# Designing an antibody Fv against co-chaperonin GroES

The target is the co-chaperonin GroES from Elemovirus, or possibly one domain of it. Its site combines nonpolar side chains on strands with a short polar helix and neighboring loops.

Target sequence: MKVVLSNILVKEIKEDVKTSSGLYLGDGQDIKFHRGEVIEIGENVDKVNVGETIWFDRHRTYPINYQGIEYLIMGYENVVIVE

Starting design: VH: QVQLPESGPRLVKPSETLSLTCSVSGESVNLAANIWTWIRQHPGKGLEWIGNINYAAQTNYSPSLKTRLTISIDTSKNQFYLRLNSATAADTAVYYCARAKFILVSPGLISTIIDVWGQGTTVTVSS VL: DIVMTQSPLSLPVTPGEPASISCRSSQSVADDDGNNYLDWYLQKPGQSPQLLIYLASKRASGVPDRFSGSGSGTYFTLKISRVEAEDVGVYYCMQLFQSPPTFGQGTKVEIK

Computed backbone of the complex, before any changes:
């Protein structure tokens, strides 16, 4: 499977609920980040590598099923942290 | 290298709106990793956090300023903005824009730090 | 709001000697896991603030190891093991535990 441009393909890591660190959020809106393993990167991605774990904004992702496995595809701009 | 020059009028009359622009260079304001922040420094006093905005236009405001405050973002211009209505002499300050970024505190826990500051712009509220 | 109180407000120093600045918060800035959301900034003359220390004790990128932070809960200390002429300026602590983030009033460090 090939990913193009600035997109990344991620396998979501589903774990228990994360606790806010005292970080404040907007009124009535919580930013909830998810974690995933990078499976593939497009040719324009240079700060994230395959096999790394990232934190990302789940709202700006698209699910894709490939050979019975669910992945998320997203733009690189959606990456929050690389572990 | 990320740079955050502030711009806007240096003199604002009482009761008018204080408006500032932060022009971000070296990085896109559309990145989820960053929070775009306004901070001011009063003459002879310390620093005061004003508020922030992220790529999705979600905002947090200082409770003391919230009723007069609007922060907005324009990803096409790579800029974010401060509007403070009904200015008074107490709003006289050096205004900074700043970048906060997310950091890992421990496994499964994140926070932010404010790691890049603009050079600051002085705004005087006077008749 | 959490009130941050710094001491001393003015700190004349001799180059080569240690310096110490304290910061007290009106309530704890620690989470249930013991992480302390307390940052230190330096504003050199004519410059913008720059981050020195975050999470009470971690040095920001490029900050010399003569700067160290310590403390927990409501009392925090910034130490400079050997003051250099470039270390002059105003030092601020800031809590990022509770909205709004709040700063101490500043400690002016200057050469005697």
């Amino acid at each position: 499977m090939k990913v193009v441009l600035s997109n990344i393909l991620v396998k979501e890591i589903k774990e228990d609920v994360k606790t806010s660190s005292g970080l404040y959020l907007g009124d009535g809106q919580d930013i909830k980040f998810h974690r995933g393993e990078v499976i593939e990167i497009g040719e324009n991605v240079d700060k994230v590598n395959v096999g790394e774990t990232i934190w990302f904004d789940r709202h700006r992702t698209y699910p894709i099923n490939y050979q019975g496995i669910e992945y998320l595809i997203m733009g690189y701009e959606n990456v929050v942290i690389v572990e | 290298q990320v740079q955050l020059p502030e711009s806007g009028p240096r003199l604002v009359k009482p009761s008018e709106t204080l408006s500032l622009t932060c022009s971000v260079s070296g990085e896109s304001v559309n990145l989820a990793a960053n929070i775009w922040t306004w901070i001011r420094q009063h003459p002879g006093k310390g620093l005061e956090w004003i508020g922030n905005i992220n790529y999705a236009a979600q905002t947090n405001y200082s409770p003391s300023l919230k009723t007069r405050l609007t922060i907005s973002i324009d990803t096409s211009k790579n800029q974010f903005y401060l509007r403070l209505n009904s200015a008074t002499a107490a709003d006289t300050a050096v205004y900074y824009c700043a970048r906060a970024k997310f950091i890992l505190v421990s496994p499964g826990l994140i926070s932010t730090i404010i790691d890049v500051w603009g050079q600051g712009t002085t705004v005087t509220v006077s008749s | 709001d959490i009130v941050m109180t710094q001491s001393p407000l003015s700190l004349p120093v001799t180059p080569g000697e240690p310096a110490s600045i304290s910061c007290r918060s009106s309530q704890s800035v620690a989470d249930d896991d013991g992480n302390n959301y307390l940052d230190w900034y330096l504003q050199k003359p004519g410059q913008s603030p720059q981050l020195l220390i975050y999470l009470a004790s971690k040095r920001a990128s490029g900050v010399p190891d003569r700067f160290s932070g310590s403390g927990s809960g409501t009392y925090f200390t910034l130490k400079i093991s050997r003051v250099e002429a470039e270390d002059v300026g105003v030092y601020y602590c800031m809590q990022l535990f509770q909205s709004p983030p709040t700063f101490g009033q500043g400690t002016k460090v200057e050469i005697k």

Numbering is sequential along each chain. Binder residues carry VH or VL, and all others belong to the target. Initially, CDR-H1 meets E77, N78, V80 and R60, while CDR-H2 reaches D57, R60 and Y24. CDR-H3 covers F33, W55, V80 and I81, along with T19, S20 and L23.

All structures and outcomes here are predictions, with no affinity measurements behind them. Each design is made from, and compared with, the best so far, called the incumbent.

## VH L31F + VH N52D + VL Y37A

Problem: What comes of editing CDR-H1, CDR-H2 and CDR-L1 together?

Solution: The design ranks about level, so the incumbent stays. VH F31 rests against E77 as leucine did, and VH D52 turns a glancing contact with Y24 into a hydrogen bond. VL position 37 makes no lasting contact either way. The pose shifts, and CDR-H3 gains packing on I81 while losing it on L23, so the changes may cancel.

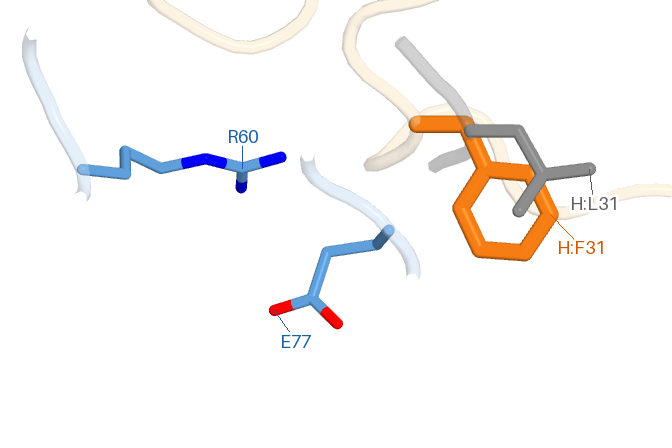
VH L31F near R60 and E77, with the old side chain gray, the new one orange and target residues blue. Throughout, dashed lines are the polar contacts of just the one model drawn; a bond that most other predictions lack is treated as absent in the text.

## VH N30K + VH A32I + VH I110Y

Problem: How do larger side chains fare in CDR-H1 and CDR-H3?

Solution: This design ranks far lower and is dropped. In the incumbent, VH N30 hydrogen-bonds to R60, VH A32 pairs with the E77 backbone, and VH I110 lies against F33, W55 and I81. The edited Fv cannot be placed reliably, so crowding is only a guess and no single edit can be blamed.

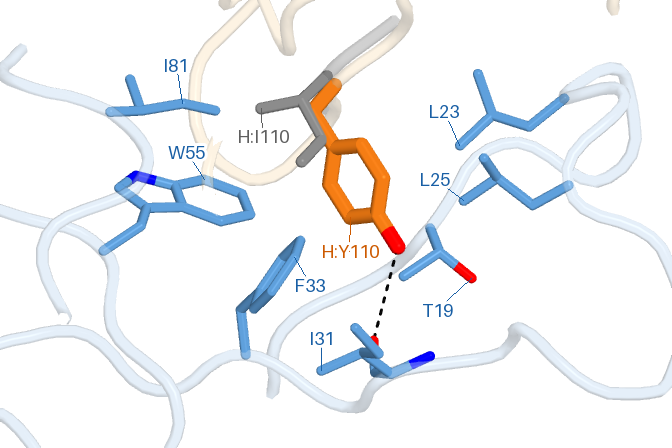
VH I110Y with target residues including F33, W55 and I81.

## VH A32D + VH Q58A + VH G108H

Problem: What follows from an edit in each VH CDR?

Solution: The predicted effect is negative, and none is kept. VH D32 loses alanine's backbone bond to E77 and packing on N78, perhaps because an acid is unwelcome beside a glutamate. VH H108 gains a backbone bond to K18, while VH position 58 stays peripheral. Their separate contributions are unknown.

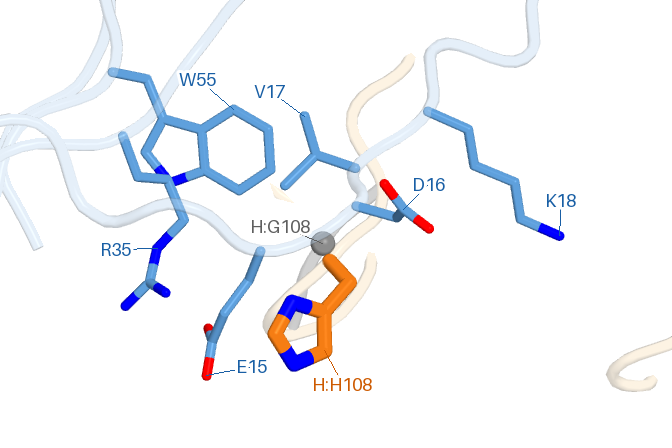
VH G108H with target residues including K18 and W55.

## VH N30F

Problem: How does an aromatic ring compare with this CDR-H1 amide?

Solution: Predicted binding is about the same, and asparagine stays. Its hydrogen bonds to R60 give way to phenylalanine packing against R60 and E77, apparently an even trade.

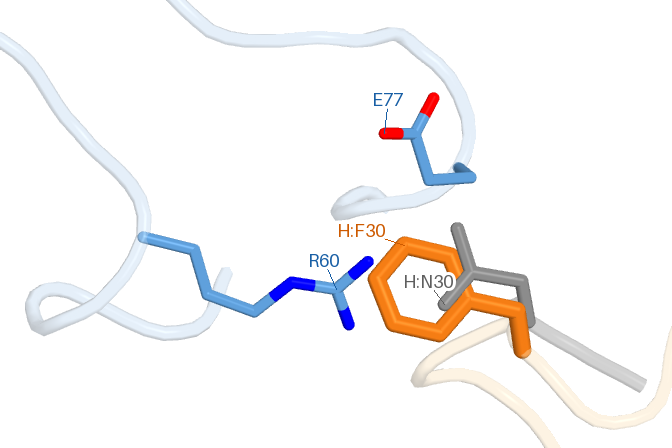
VH N30F beside target R60 and E77.

## VH N30S

Problem: What about a small polar residue here?

Solution: The predicted effect is neutral, leaving the incumbent in place. Serine only grazes R60 and E77, which suggests that asparagine's hydrogen bonds add little.

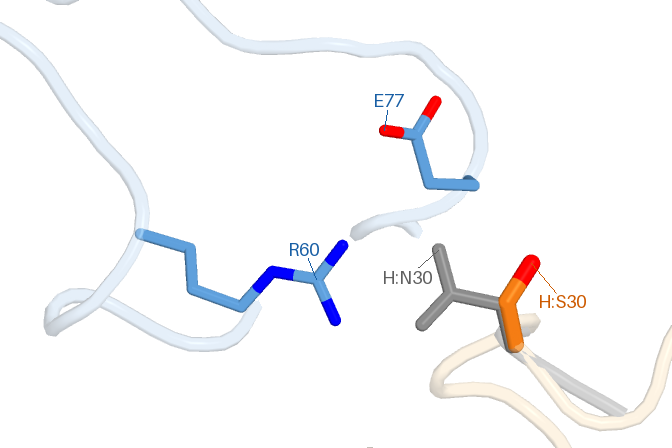
VH N30S beside target R60 and E77.

## VL S99N

Problem: Does exchanging a hydroxyl for an amide in CDR-L3 matter?

Solution: The ranking hardly moves, and serine is retained. Neither residue touches the target consistently, although VH T112 loses its packing on L23.

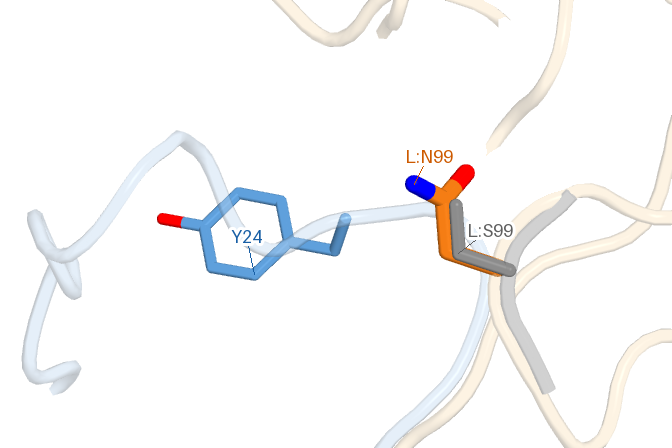
VL S99N shown with target Y24.

## VH N60E

Problem: What does a longer, acidic side chain do in CDR-H2?

Solution: It is expected to enhance affinity, and this design becomes the incumbent. Asparagine lay against Y24 alone. Glutamate also reaches L25 and hydrogen-bonds to the G26 backbone, despite the nearby negative charge of D27.

Further hydrogen bonds join VH S111 to S20, VH T112 to S21 and VL L96 to G22, while some CDR-H3 packing on T19 and L23 disappears. A better hold along this stretch of the target plausibly explains the gain.

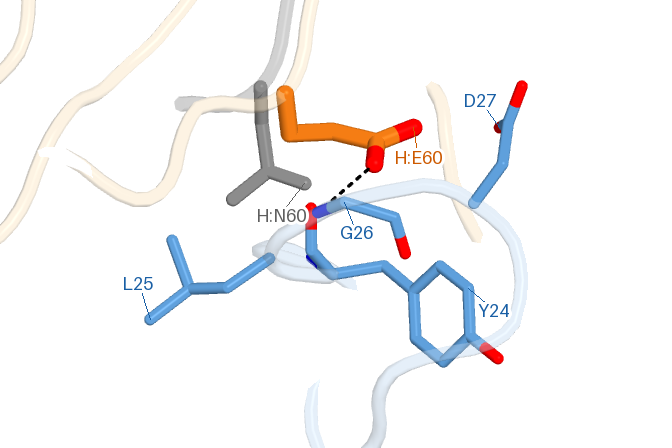
VH N60E with target Y24, L25, G26 and D27.

## VH I110P

Problem: What happens when proline replaces this CDR-H3 isoleucine?

Solution: The result is a poorer predicted binder, so isoleucine stays. In the incumbent it makes backbone bonds with K18 and S20 and contacts T19, F33, W55 and I81. Proline keeps only a bond to S20 and contact with W55, and neighboring hydrogen bonds are lost too. Lacking a backbone NH, it probably disrupts the strand-like pairing.

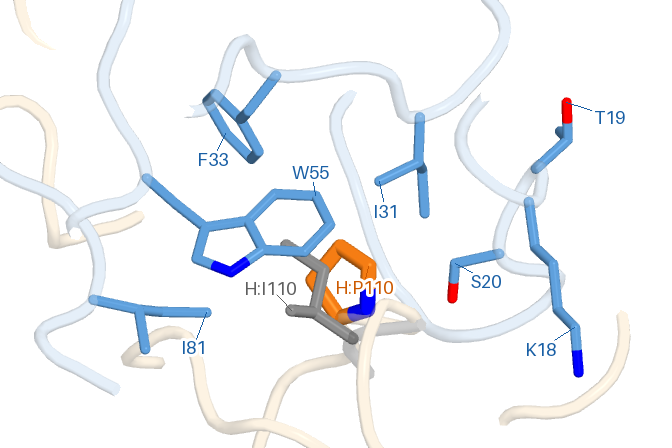
VH I110P with target residues including K18, S20, F33 and W55.

## VH F102M

Problem: How does flexible methionine compare with phenylalanine in CDR-H3?

Solution: The edit is expected to hurt and is set aside. Both residues contact F33, V80 and I81, so the local partners do not explain it. Elsewhere, the hydrogen bonds to S20, S21 and G22 vanish as packing on L23 and Y24 appears. The rigid ring may help position the surrounding loops.

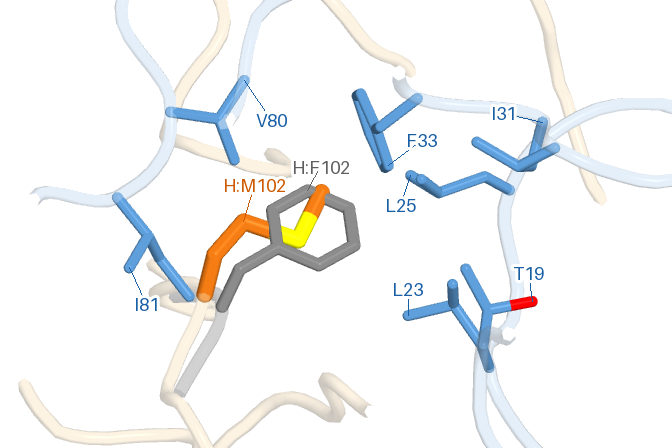
VH F102M with target residues including F33, V80 and I81.

## VH A32N + VH Y55D + VL Y37Q

Problem: What is the effect of making CDR-H1, CDR-H2 and CDR-L1 more polar?

Solution: The design ranks lower and is discarded. VH N32 adds hydrogen bonds to R60 and N78, VH D55 forms a salt bridge with R60, and VL Q37 bonds to S20. However, the packing of VH Y55 and its bond to D57 are gone, as are the bonds from VH N30 to R60. The new polar contacts may not repay the cost of shedding water.

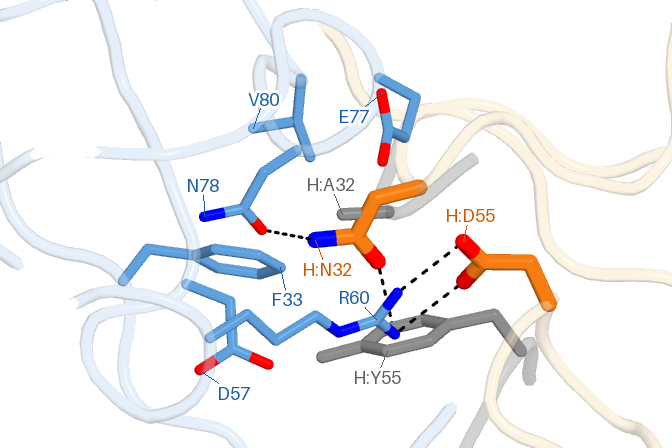
VH A32N + VH Y55D with target residues including D57, R60 and N78.

## VH T112I

Problem: How does a nonpolar replacement for this CDR-H3 threonine fare?

Solution: It is expected to reduce affinity, so threonine remains. Isoleucine settles against L23 but has no hydroxyl to offer S21. The bonds from VH S111 to S20 and VL L96 to G22 also go, suggesting that threonine supports a wider network.

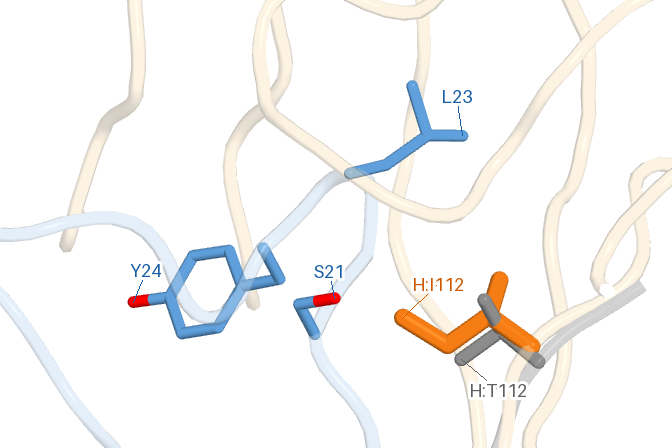
VH T112I with target S21, L23 and Y24.

## VH Y55F + VL Y37W + VL L96R

Problem: What results from two aromatic swaps and an arginine in CDR-L3?

Solution: Together they have a negative predicted effect, and the incumbent holds. VH F55 lacks the hydroxyl that bonded to D57, and VL W37 merely brushes S20, where tyrosine packed. VL R96 keeps the backbone bond to G22 but exchanges L23 for Y24. VH I110 also loses its bond to K18. Any of these could contribute.

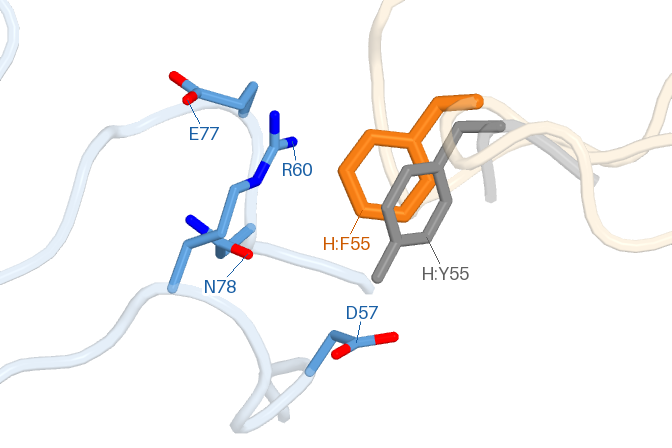
VH Y55F with target D57, R60, E77 and N78.

## VH L31P + VH L104Y + VH I110V

Problem: What does reshaping nonpolar positions in CDR-H1 and CDR-H3 do?

Solution: It gives a much poorer predicted binder, which is not kept. VH P31 largely withdraws from E77. VH Y104 retains W55 and adds I81, while VH V110 makes its backbone bond with S21 instead of K18 and S20. Altered pairing and a constrained CDR-H1 are plausible causes, but the edits cannot be separated.

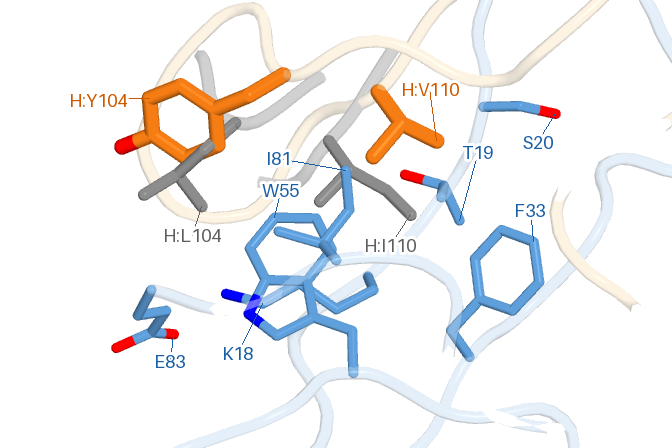
VH L104Y + VH I110V with target residues including S20, W55 and I81.

## VH N30R + VH A33R + VH E60L

Problem: How do two arginines in CDR-H1 and a leucine in CDR-H2 fare?

Solution: This is a better predicted binder and the new incumbent. VH R30 gives up the bonds to R60 and lies against E77, while VH R33 contacts V80 as alanine did. VH L60 packs against L23 and L25, losing the G26 bond but removing an acid near D27. VH Y55 also gains I31, and VL S99 gains G22. Better charge matching and nonpolar packing may both help, though the credit belongs to the set.

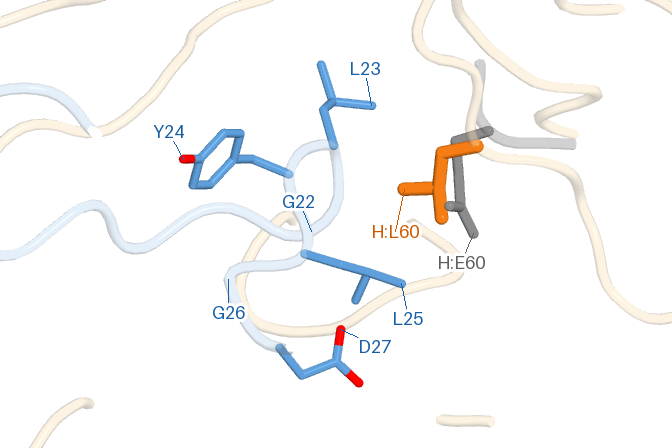
VH E60L with target residues including L23, L25 and D27.

## VH L31I

Problem: Does moving a side-chain branch in CDR-H1 make a difference?

Solution: The design ranks lower, and leucine stays. Leucine rests against E77, which isoleucine scarcely reaches. VH R30 gains a backbone bond to R60 but also comes close to its positive charge. Lost packing and repulsion could both play a part.

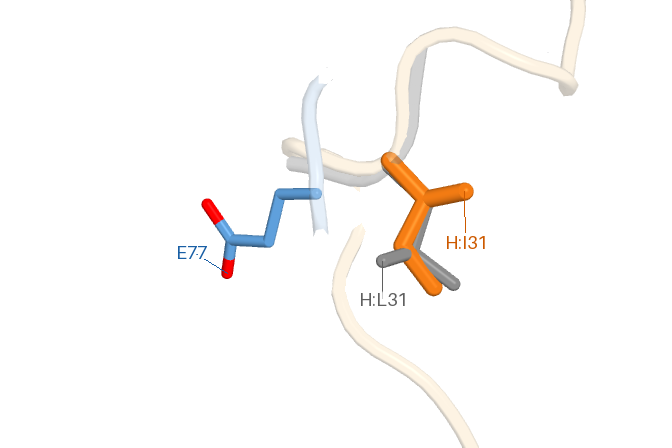
VH L31I beside target E77.

## VH L104N

Problem: What if an amide of similar size replaces this CDR-H3 leucine?

Solution: The predicted effect is strongly negative, so the incumbent stands. Leucine contacts W55 and E83, whereas asparagine leaves both for I81, and VH Y55 loses I31. The tryptophan's broad face probably needs a nonpolar partner here.

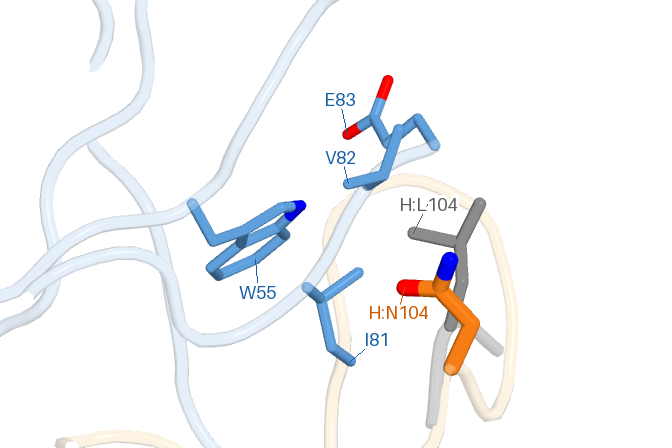
VH L104N with target W55, I81, V82 and E83.

## The final design and what the target wants

The best design carries VH N30R + VH A33R + VH N60L, the last reached by way of glutamate. It ranks higher than the start, and its predicted interface is moderately confident.

Final design: VH: QVQLPESGPRLVKPSETLSLTCSVSGESVRLARNIWTWIRQHPGKGLEWIGNINYAAQTLYSPSLKTRLTISIDTSKNQFYLRLNSATAADTAVYYCARAKFILVSPGLISTIIDVWGQGTTVTVSS VL: DIVMTQSPLSLPVTPGEPASISCRSSQSVADDDGNNYLDWYLQKPGQSPQLLIYLASKRASGVPDRFSGSGSGTYFTLKISRVEAEDVGVYYCMQLFQSPPTFGQGTKVEIK

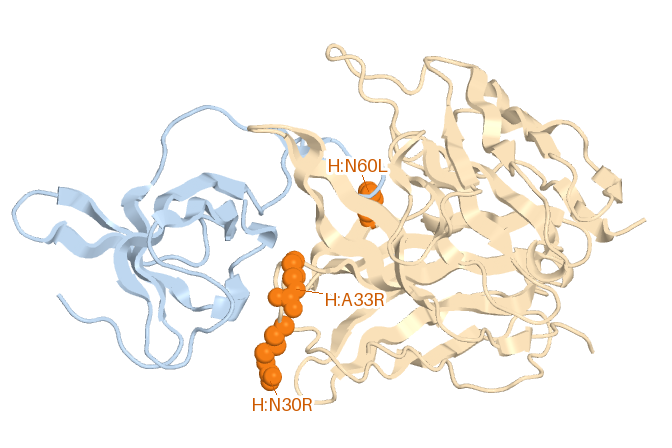
The whole final complex, with the target pale blue, the binder pale orange and side chains that differ from the start as orange spheres.

The predictions favor a CDR-H3 with nonpolar side chains and a backbone free to pair with the target. That means phenylalanine at VH 102 against F33, V80 and I81, leucine at VH 104 against W55, and isoleucine at VH 110 along K18 to S20. Threonine at VH 112 supplies a polar partner for S21.

Around this core, they favor leucine at VH 31 against E77. On evidence from combined edits only, they also favor a small alanine at VH 32, tyrosine at VH 55 for D57, leucines at VH 60 and VL 96 near L23, and arginines at VH 30 and VH 33. VH 30 also tolerates phenylalanine or serine.

The edits most clearly expected to hurt are asparagine at VH 104, proline at VH 110, methionine at VH 102, and isoleucine at VH 31 or VH 112. Above all, the predictions argue against uncovering W55 or breaking the hydrogen bonds along target K18 to G22.